User: The target is a glutaredoxin domain-containing protein from Naumovozyma.

Target sequence: MHIPENLRLVLIIIFFTVLYYHRHKKENKMVAQETIDYVQKLIKENKIIVFAKSYCPYSIATRRTLFNDCKVPQSKALVLELDLMQDGQEIQQALLAINGQKTVPHVYIAGEFIGGNHELQQIFQSGELQKKLAPILA

Starting nanobody: QVQLVESGGGLVQPGGSLRLSCAASGFTFSDYAMNWYRQVPGQGLEWVTSIFPDGDILYADSVKGRFTVSRDNPKSTVSLQMNSLKPEDTGVYYCMAESEALGGEEHWGQGTQVTVSS

Computed backbone of the complex, before any changes:
């Protein structure tokens, strides 16, 4: 069976177009998952981590509660100011995918998602925050 | 429609006082943190103070002891009493309303000029 020359060229073009489309689609999916994996690694590796924005009043209140009211040493917590980071928007999108919260701050203690400032203040007032921090601060 | 309108800015000598006001409409005022920011010439936007729905108040270190924020929920207003003003306090002062629960929507006023100069 003979295949005409121009049909072979068309099939070659289609083949490489399909490979390009498939590779491009796969690469976009991997970039998004790489950010999620990076954020999850940060959460696992840091006993206290806050994803914040430097100008956000709720992020400011959260930092005051942790570092001033609860006396958490700066060396025991990681605070990421997403507005000051080149990849801050990607990290915030990954956080939304991980925990469903749109807004900063995102507070994690010992890998547990506490939530934002509202949730942090609730457990601070009840004494539960101090209980969660005690093993870390000891 | 959401609206924030600042007033009370002006020219004052060092050591003087001004009272800024921000009138709000178009949202449930008592649910929002009310915030003051300033744009200082040659610098970026600087957070000044916040007053939260539960009555908690935060001040930037640079204004603590000199500025007092207050809110009047029935009148939907927030005020900033500024005492012992310094040339460094010169800038455009913006009122901002934010609720953590409502997707972090920020509502900004147009700003009012404060100039501290001899």
């Amino acid at each position: 069976m003979h295949i005409p020359e121009n049909l072979r060229l068309v099939l070659i073009i289609i083949f490489f177009t399909v490979l390009y489309y498939h590779r491009h689609k796969k690469e976009n999916k991997m970039v998004a998952q790489e950010t999620i994996d990076y954020v999850q690694k940060l959460i696992k590796e840091n006993k206290i981590i806050v994803f914040a924005k430097s100008y956000c009043p709720y992020s400011i209140a959260t930092r005051r509660t942790l570092f001033n009211d609860c006396k958490v040493p700066q060396s025991k917590a990681l605070v990421l100011e997403l507005d000051l980071m080149q990849d801050g928007q990607e990290i915030q999108q990954a956080l939304l995918a991980i925990n469903g919260q749109k807004t900063v701050p995102h507070v994690y203690i010992a890998g547990e998602f506490i939530g934002g400032n509202h949730e942090l203040q609730q457990i601070f007032q009840s004494g539960e925050l101090q209980k969660k921090l005690a093993p870390i601060l000891a | 429609q959401v609206q924030l309108v600042e007033s009370g800015g002006g020219l004052v000598q060092p050591g003087g006082s001004l009272r800024l006001s921000c009138a709000a409409s178009g949202f449930t005022f008592s649910d929002y943190a009310m915030n003051w920011y300033r744009q200082v010439p040659g610098q970026g936007l600087e957070w000044v103070t916040s007053i939260f729905p539960d009555g908690d108040i935060l001040y930037a270190d640079s204004v603590k002891g000199r500025f007092t924020v207050s809110r009047d929920n029935p009148k939907s207003t927030v005020s900033l009493q500024m005492n012992s003003l310094k040339p460094e306090d010169t800038g455009v002062y913006y009122c901002m309303a934010e609720s953590e629960a409502l997707g972090g929507e920020e509502h900004w006023g147009q700003g009012t000029q404060v100039t501290v100069s001899s």

Advisor: All structures and effects here are computed rather than measured, with each outcome drawn from comparing predicted interfaces.

User: Binder Glu100 lies against target Tyr58, Gly116 and Asn117 and hydrogen-bonds to the Asn117 and His118 backbone, while binder Gly103 grazes target Thr103. Is Glu100Tyr plus Gly103Arg likely to harm binding?

Advisor: Yes, a large loss is predicted. No reliable binding pose emerges. Losing glutamate's hydrogen bonds may be responsible, though either mutation could contribute.

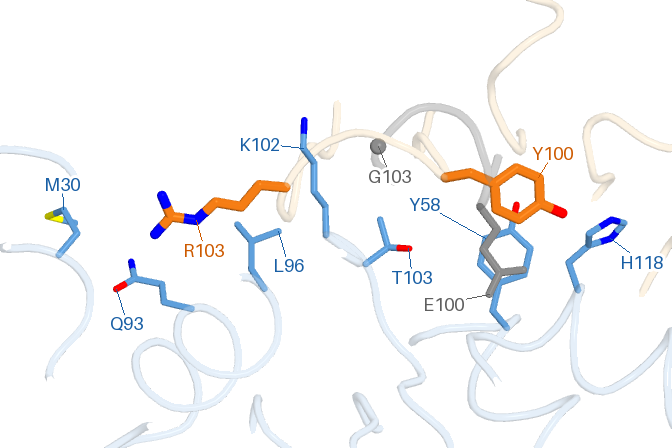
Glu100Tyr and Gly103Arg, with old side chains gray, new ones orange, and target residues including Tyr58, Thr103 and His118 blue. Throughout, dashed lines are the polar contacts of just the one model drawn; the text counts only contacts that most of the models share.

User: I'm thinking about Ala33Ser, where the alanine rests against target Tyr58. Worth it?

Advisor: Probably, yes. A gain in binding is predicted, making this the current lead. Serine keeps the packing and hydrogen-bonds to Tyr58 through both side chain and backbone, apparently adding polar contacts with little extra bulk.

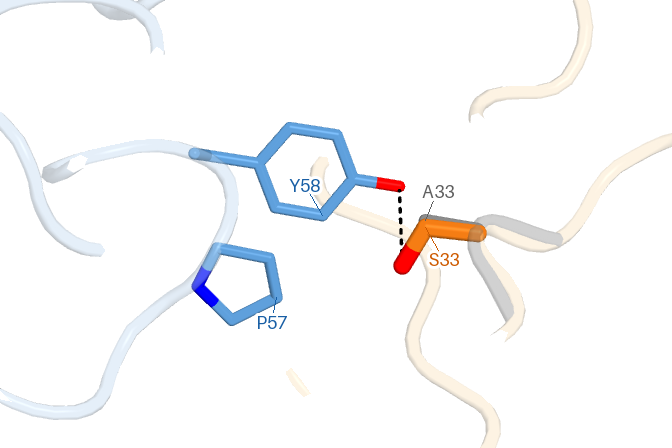
Ala33Ser beside target Pro57 and Tyr58, with the old binder overlaid on the new pose.

User: Binder Phe52 contacts target Pro57, Tyr58 and Ala61, and binder Glu106 brushes target Tyr55. True or false: Phe52Leu with Glu106Lys would outperform the current lead.

Advisor: False, it is predicted to underperform badly. Leu52 reaches only Tyr58, and Lys106 makes no lasting contact. Reduced packing, the charge reversal or both could explain it.

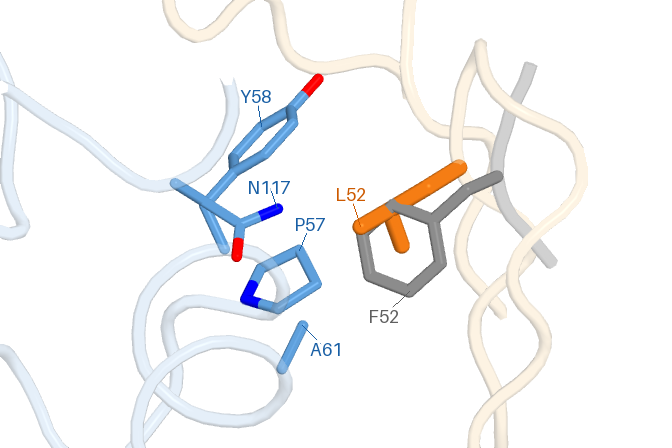
Phe52Leu with target Pro57, Tyr58 and Ala61.

User: Is Tyr32Ser with Phe52Gly likely to be harmful? Tyr32 only skims target Tyr58, while Phe52 covers target Pro57, Tyr58 and Ala61.

Advisor: Yes, predicted binding falls sharply. The mutant has no convincing pose, plausibly because glycine removes the ring that covered this nonpolar patch.

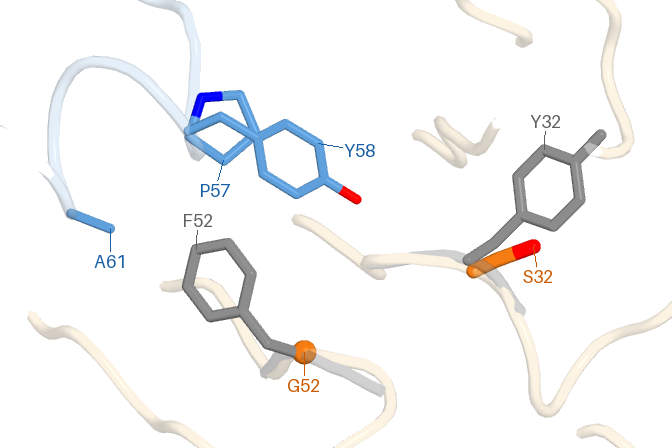
Tyr32Ser and Phe52Gly overlaid on the earlier pose, near target Pro57, Tyr58 and Ala61.

User: Binder Leu58 sits against Ile60, Ala61 and Arg64 on a target helix, and Gly103 grazes target Thr103. Is Leu58Glu with Gly103Ser worth it?

Advisor: Probably not; binding is predicted to fall steeply. No dependable pose appears. Although Arg64 offers an opposite charge, burying a carboxylate against Ile60 and Ala61 may be costly.

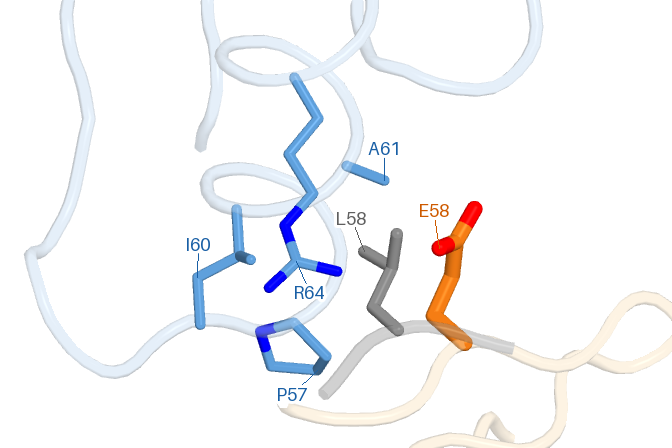
Leu58Glu with target Ile60, Ala61 and Arg64.

User: Binder Ser33 and Glu98 both touch and hydrogen-bond to target Tyr58, Glu98 through its backbone. True or false: Ser33Val with Glu98Leu would beat the current lead.

Advisor: False, it is expected to bind less well. Both new side chains meet target Pro57 and Tyr58, but their positions lose the hydrogen bonds, which extra packing apparently cannot replace.

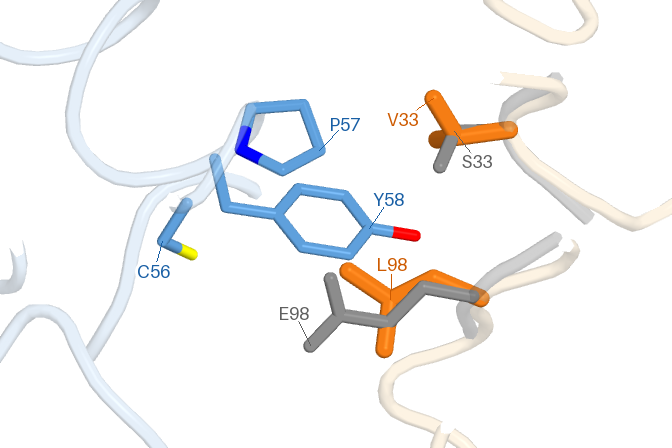
Ser33Val and Glu98Leu near target Cys56, Pro57 and Tyr58.

User: Binder Pro53 hardly reaches target Tyr58, while Glu100 hydrogen-bonds to target Thr103, Asn117 and His118. Is Pro53Ile with Glu100Tyr likely to hurt?

Advisor: Yes, severe harm is predicted. The binder cannot be placed with confidence. Both mutants carrying Tyr100 behave this way, suggesting that a bulky ring cannot replace glutamate, although neither isolates it.

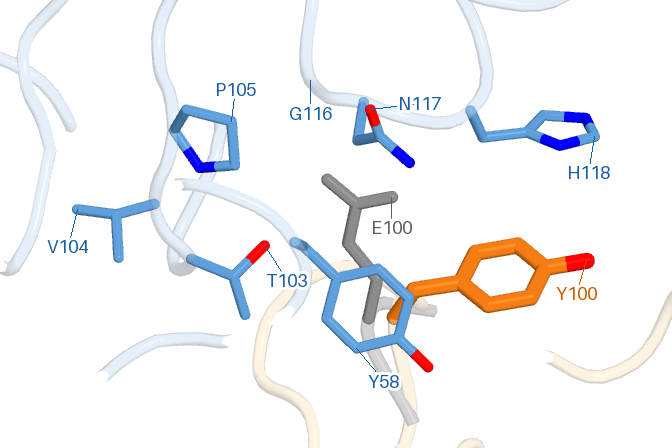
Glu100Tyr overlaid on the earlier pose, near target Tyr58, Asn117 and His118.

User: How about Asp54Asn with Ala101Leu? Neither original residue contacts the target consistently. Worth it?

Advisor: Probably, yes. Predicted binding improves, and both mutations join the current lead. Leu101 reaches target His118, while Asn54 still has no stable partner. The longer nonpolar side chain is a plausible cause, but its share cannot be separated.

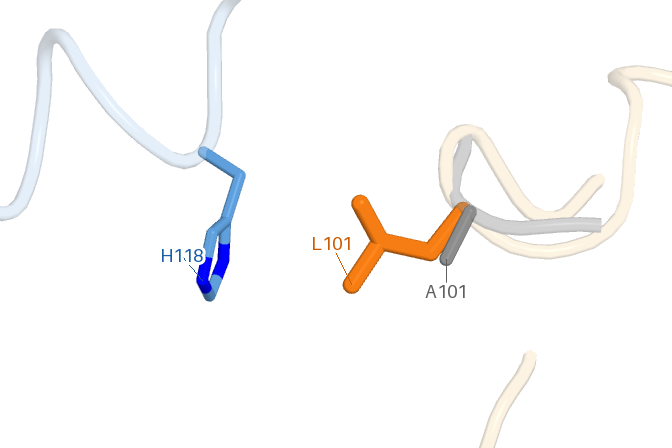
Ala101Leu beside target His118.

User: Binder Phe52 still covers target Pro57, Tyr58 and Ala61, and Glu98 leans on target Tyr58. True or false: Phe52Leu with Glu98Met would outperform the current lead.

Advisor: True, it is predicted to bind better, and both mutations carry forward. Met98 keeps the backbone hydrogen bond to Tyr58 and spreads across target Tyr55, Pro57 and Tyr58. Leu52 contacts only Tyr58, which binder Pro53 now also presses against. Flexible, nonpolar methionine may suit this ring-rich surface. Since Phe52Leu also appears in a much poorer mutant, leucine may merely be tolerated.

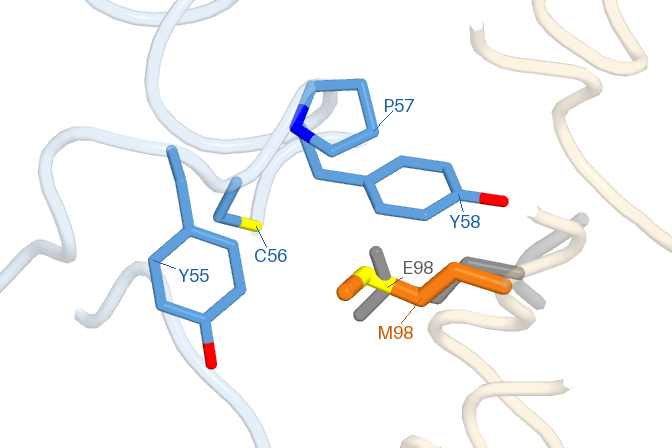
Glu98Met with target Tyr55, Pro57 and Tyr58.

User: Binder Ser33 hydrogen-bonds to target Tyr58, and Leu52 rests against that ring. Is Ser33Gly with Leu52Asn likely to be harmful?

Advisor: Yes, much weaker binding is expected. Gly33 scarcely reaches Tyr58, Asn52 has no stable contact, and binder Pro53 loses its packing too. The pair seems to dismantle the cradle around the tyrosine.

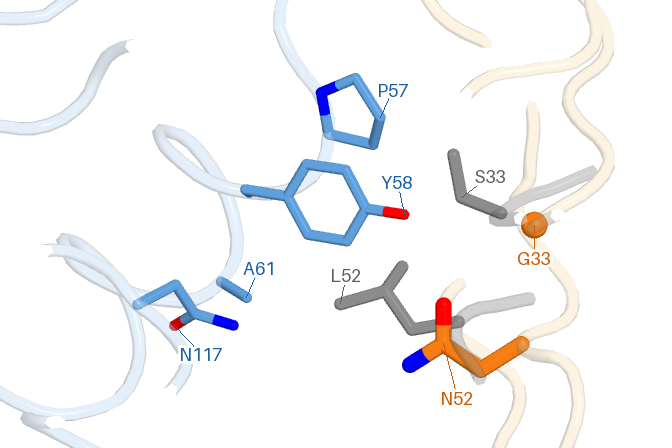
Ser33Gly and Leu52Asn near target Pro57, Tyr58 and Ala61.

User: I'm considering Ser33Phe with Tyr59Asp. The serine bonds to target Tyr58, and binder Tyr59 just brushes target Arg64. Worth it?

Advisor: Probably not; a large drop in binding is predicted. There is no trustworthy pose. Phenylalanine lacks serine's hydroxyl and may crowd Tyr58, though Asp59 could also matter.

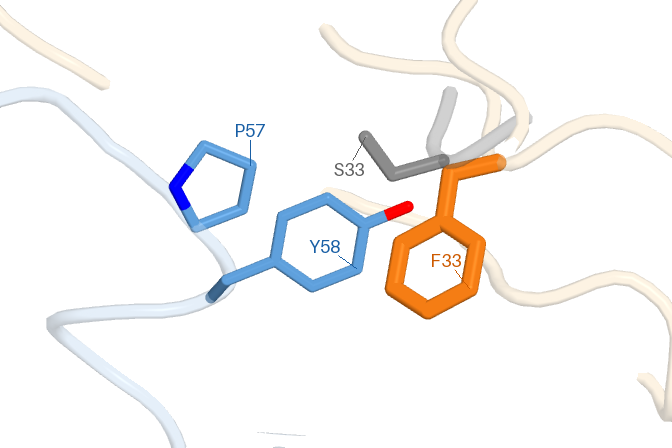
Ser33Phe with target Pro57 and Tyr58.

User: Binder Ser99 and Gly104 lightly touch target Tyr58 and Thr103, respectively. True or false: Ser99Ala with Gly104Arg would beat the current lead.

Advisor: False, it is predicted to underperform. Ala99 stays peripheral, while Arg104 contacts target Tyr58 and hydrogen-bonds to target Thr103 and the Val104 backbone. However, binder Glu100 loses its bonds to target Thr103 and Asn117 and its packing against Gly116. Arginine may be displacing more valuable contacts.

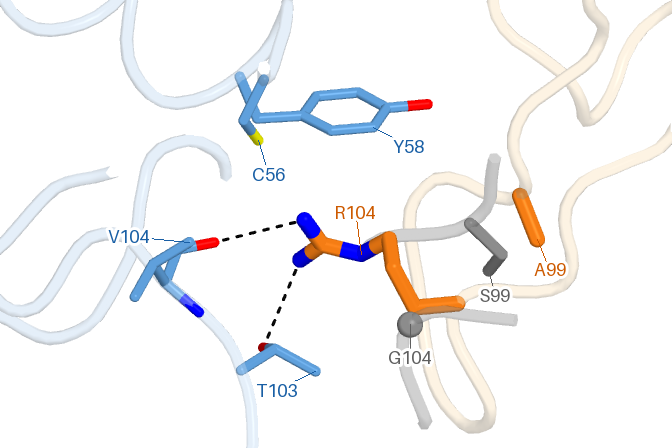
Ser99Ala and Gly104Arg near target Tyr58, Thr103 and Val104.

User: Binder Met98 spans target Tyr55, Pro57 and Tyr58. Is Met98Leu likely to harm binding?

Advisor: No, the prediction is about neutral, and Met98 stays. Leucine gives up Tyr55 but keeps Pro57, Tyr58 and the backbone hydrogen bond, which appears sufficient. That points toward valine as the problem in the earlier Ser33Val and Glu98Leu pair, though the surrounding sequence differs.

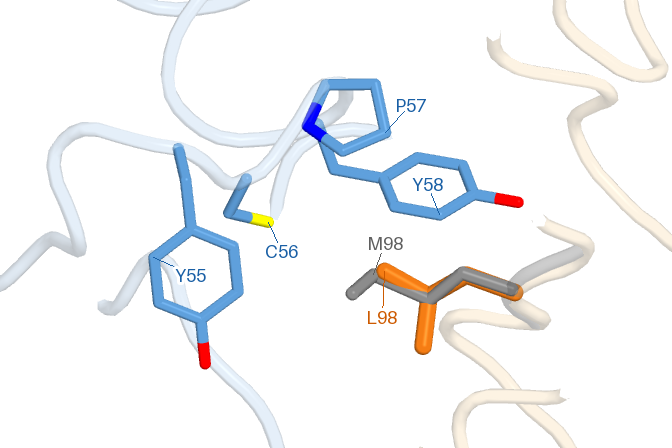
Met98Leu with target Tyr55, Pro57 and Tyr58.

User: Binder Ser33 bonds to target Tyr58, and Glu100 to target Thr103, Asn117 and His118. Is Ser33Thr with Glu100Ile worth it?

Advisor: Probably not; predicted binding is far poorer. The pose is unresolved. Threonine retains a hydroxyl, but isoleucine's side chain cannot accept hydrogen bonds, so losing glutamate is again a suspect. Branching at position 33 could also hurt.

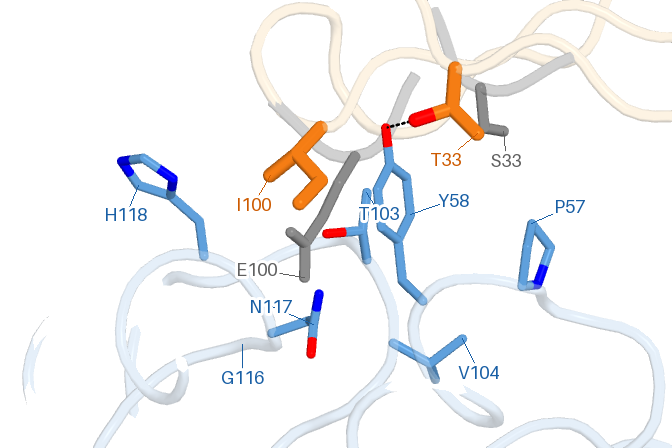
Ser33Thr and Glu100Ile with target Tyr58, Thr103, Asn117 and His118.

User: Binder Ser33 and Leu52 both sit against target Tyr58. True or false: Ser33Leu with Leu52Ala would outperform the current lead.

Advisor: False, it is expected to fall far behind. No credible pose emerges. Leucine may be too large for serine's place, and alanine too short to support Tyr58.

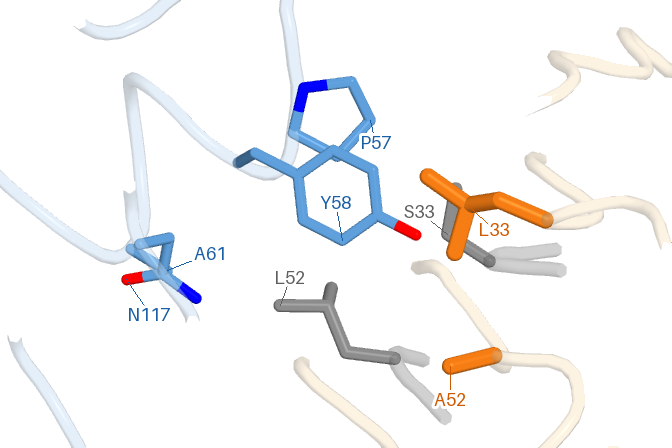
Ser33Leu and Leu52Ala with target Pro57, Tyr58 and Ala61.

User: Which design comes out best overall?

Advisor: The one carrying Ala33Ser, Phe52Leu, Asp54Asn, Glu98Met and Ala101Leu. It is predicted to bind far better than the starting nanobody, with a confidently modelled interface.

Final sequence: QVQLVESGGGLVQPGGSLRLSCAASGFTFSDYSMNWYRQVPGQGLEWVTSILPNGDILYADSVKGRFTVSRDNPKSTVSLQMNSLKPEDTGVYYCMAMSELLGGEEHWGQGTQVTVSS

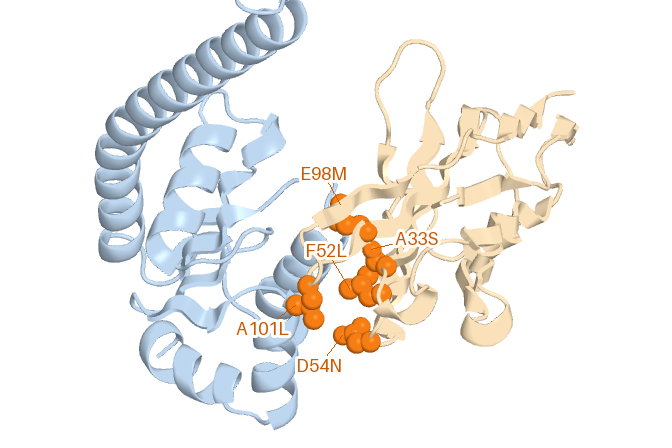
The final complex, with the target pale blue, the binder pale orange and mutated side chains as orange spheres.

User: What does this target want from a binder?

Advisor: The predictions favor surrounding target Tyr58 with a small hydrogen-bonding serine at binder position 33, a sizeable nonpolar residue at 52, and methionine or leucine at 98, which also covers target Pro57. They favor keeping binder Leu58 against the target helix at Ile60 and Ala61, and binder Glu100 bonded to the backbone of target Asn117 and His118, with binder Leu101 alongside.

They disfavor glycine or bulk at 33, tiny or polar residues at 52, negative charge at 58, and replacing or crowding Glu100. These cautions come from paired mutations, so individual blame remains an inference.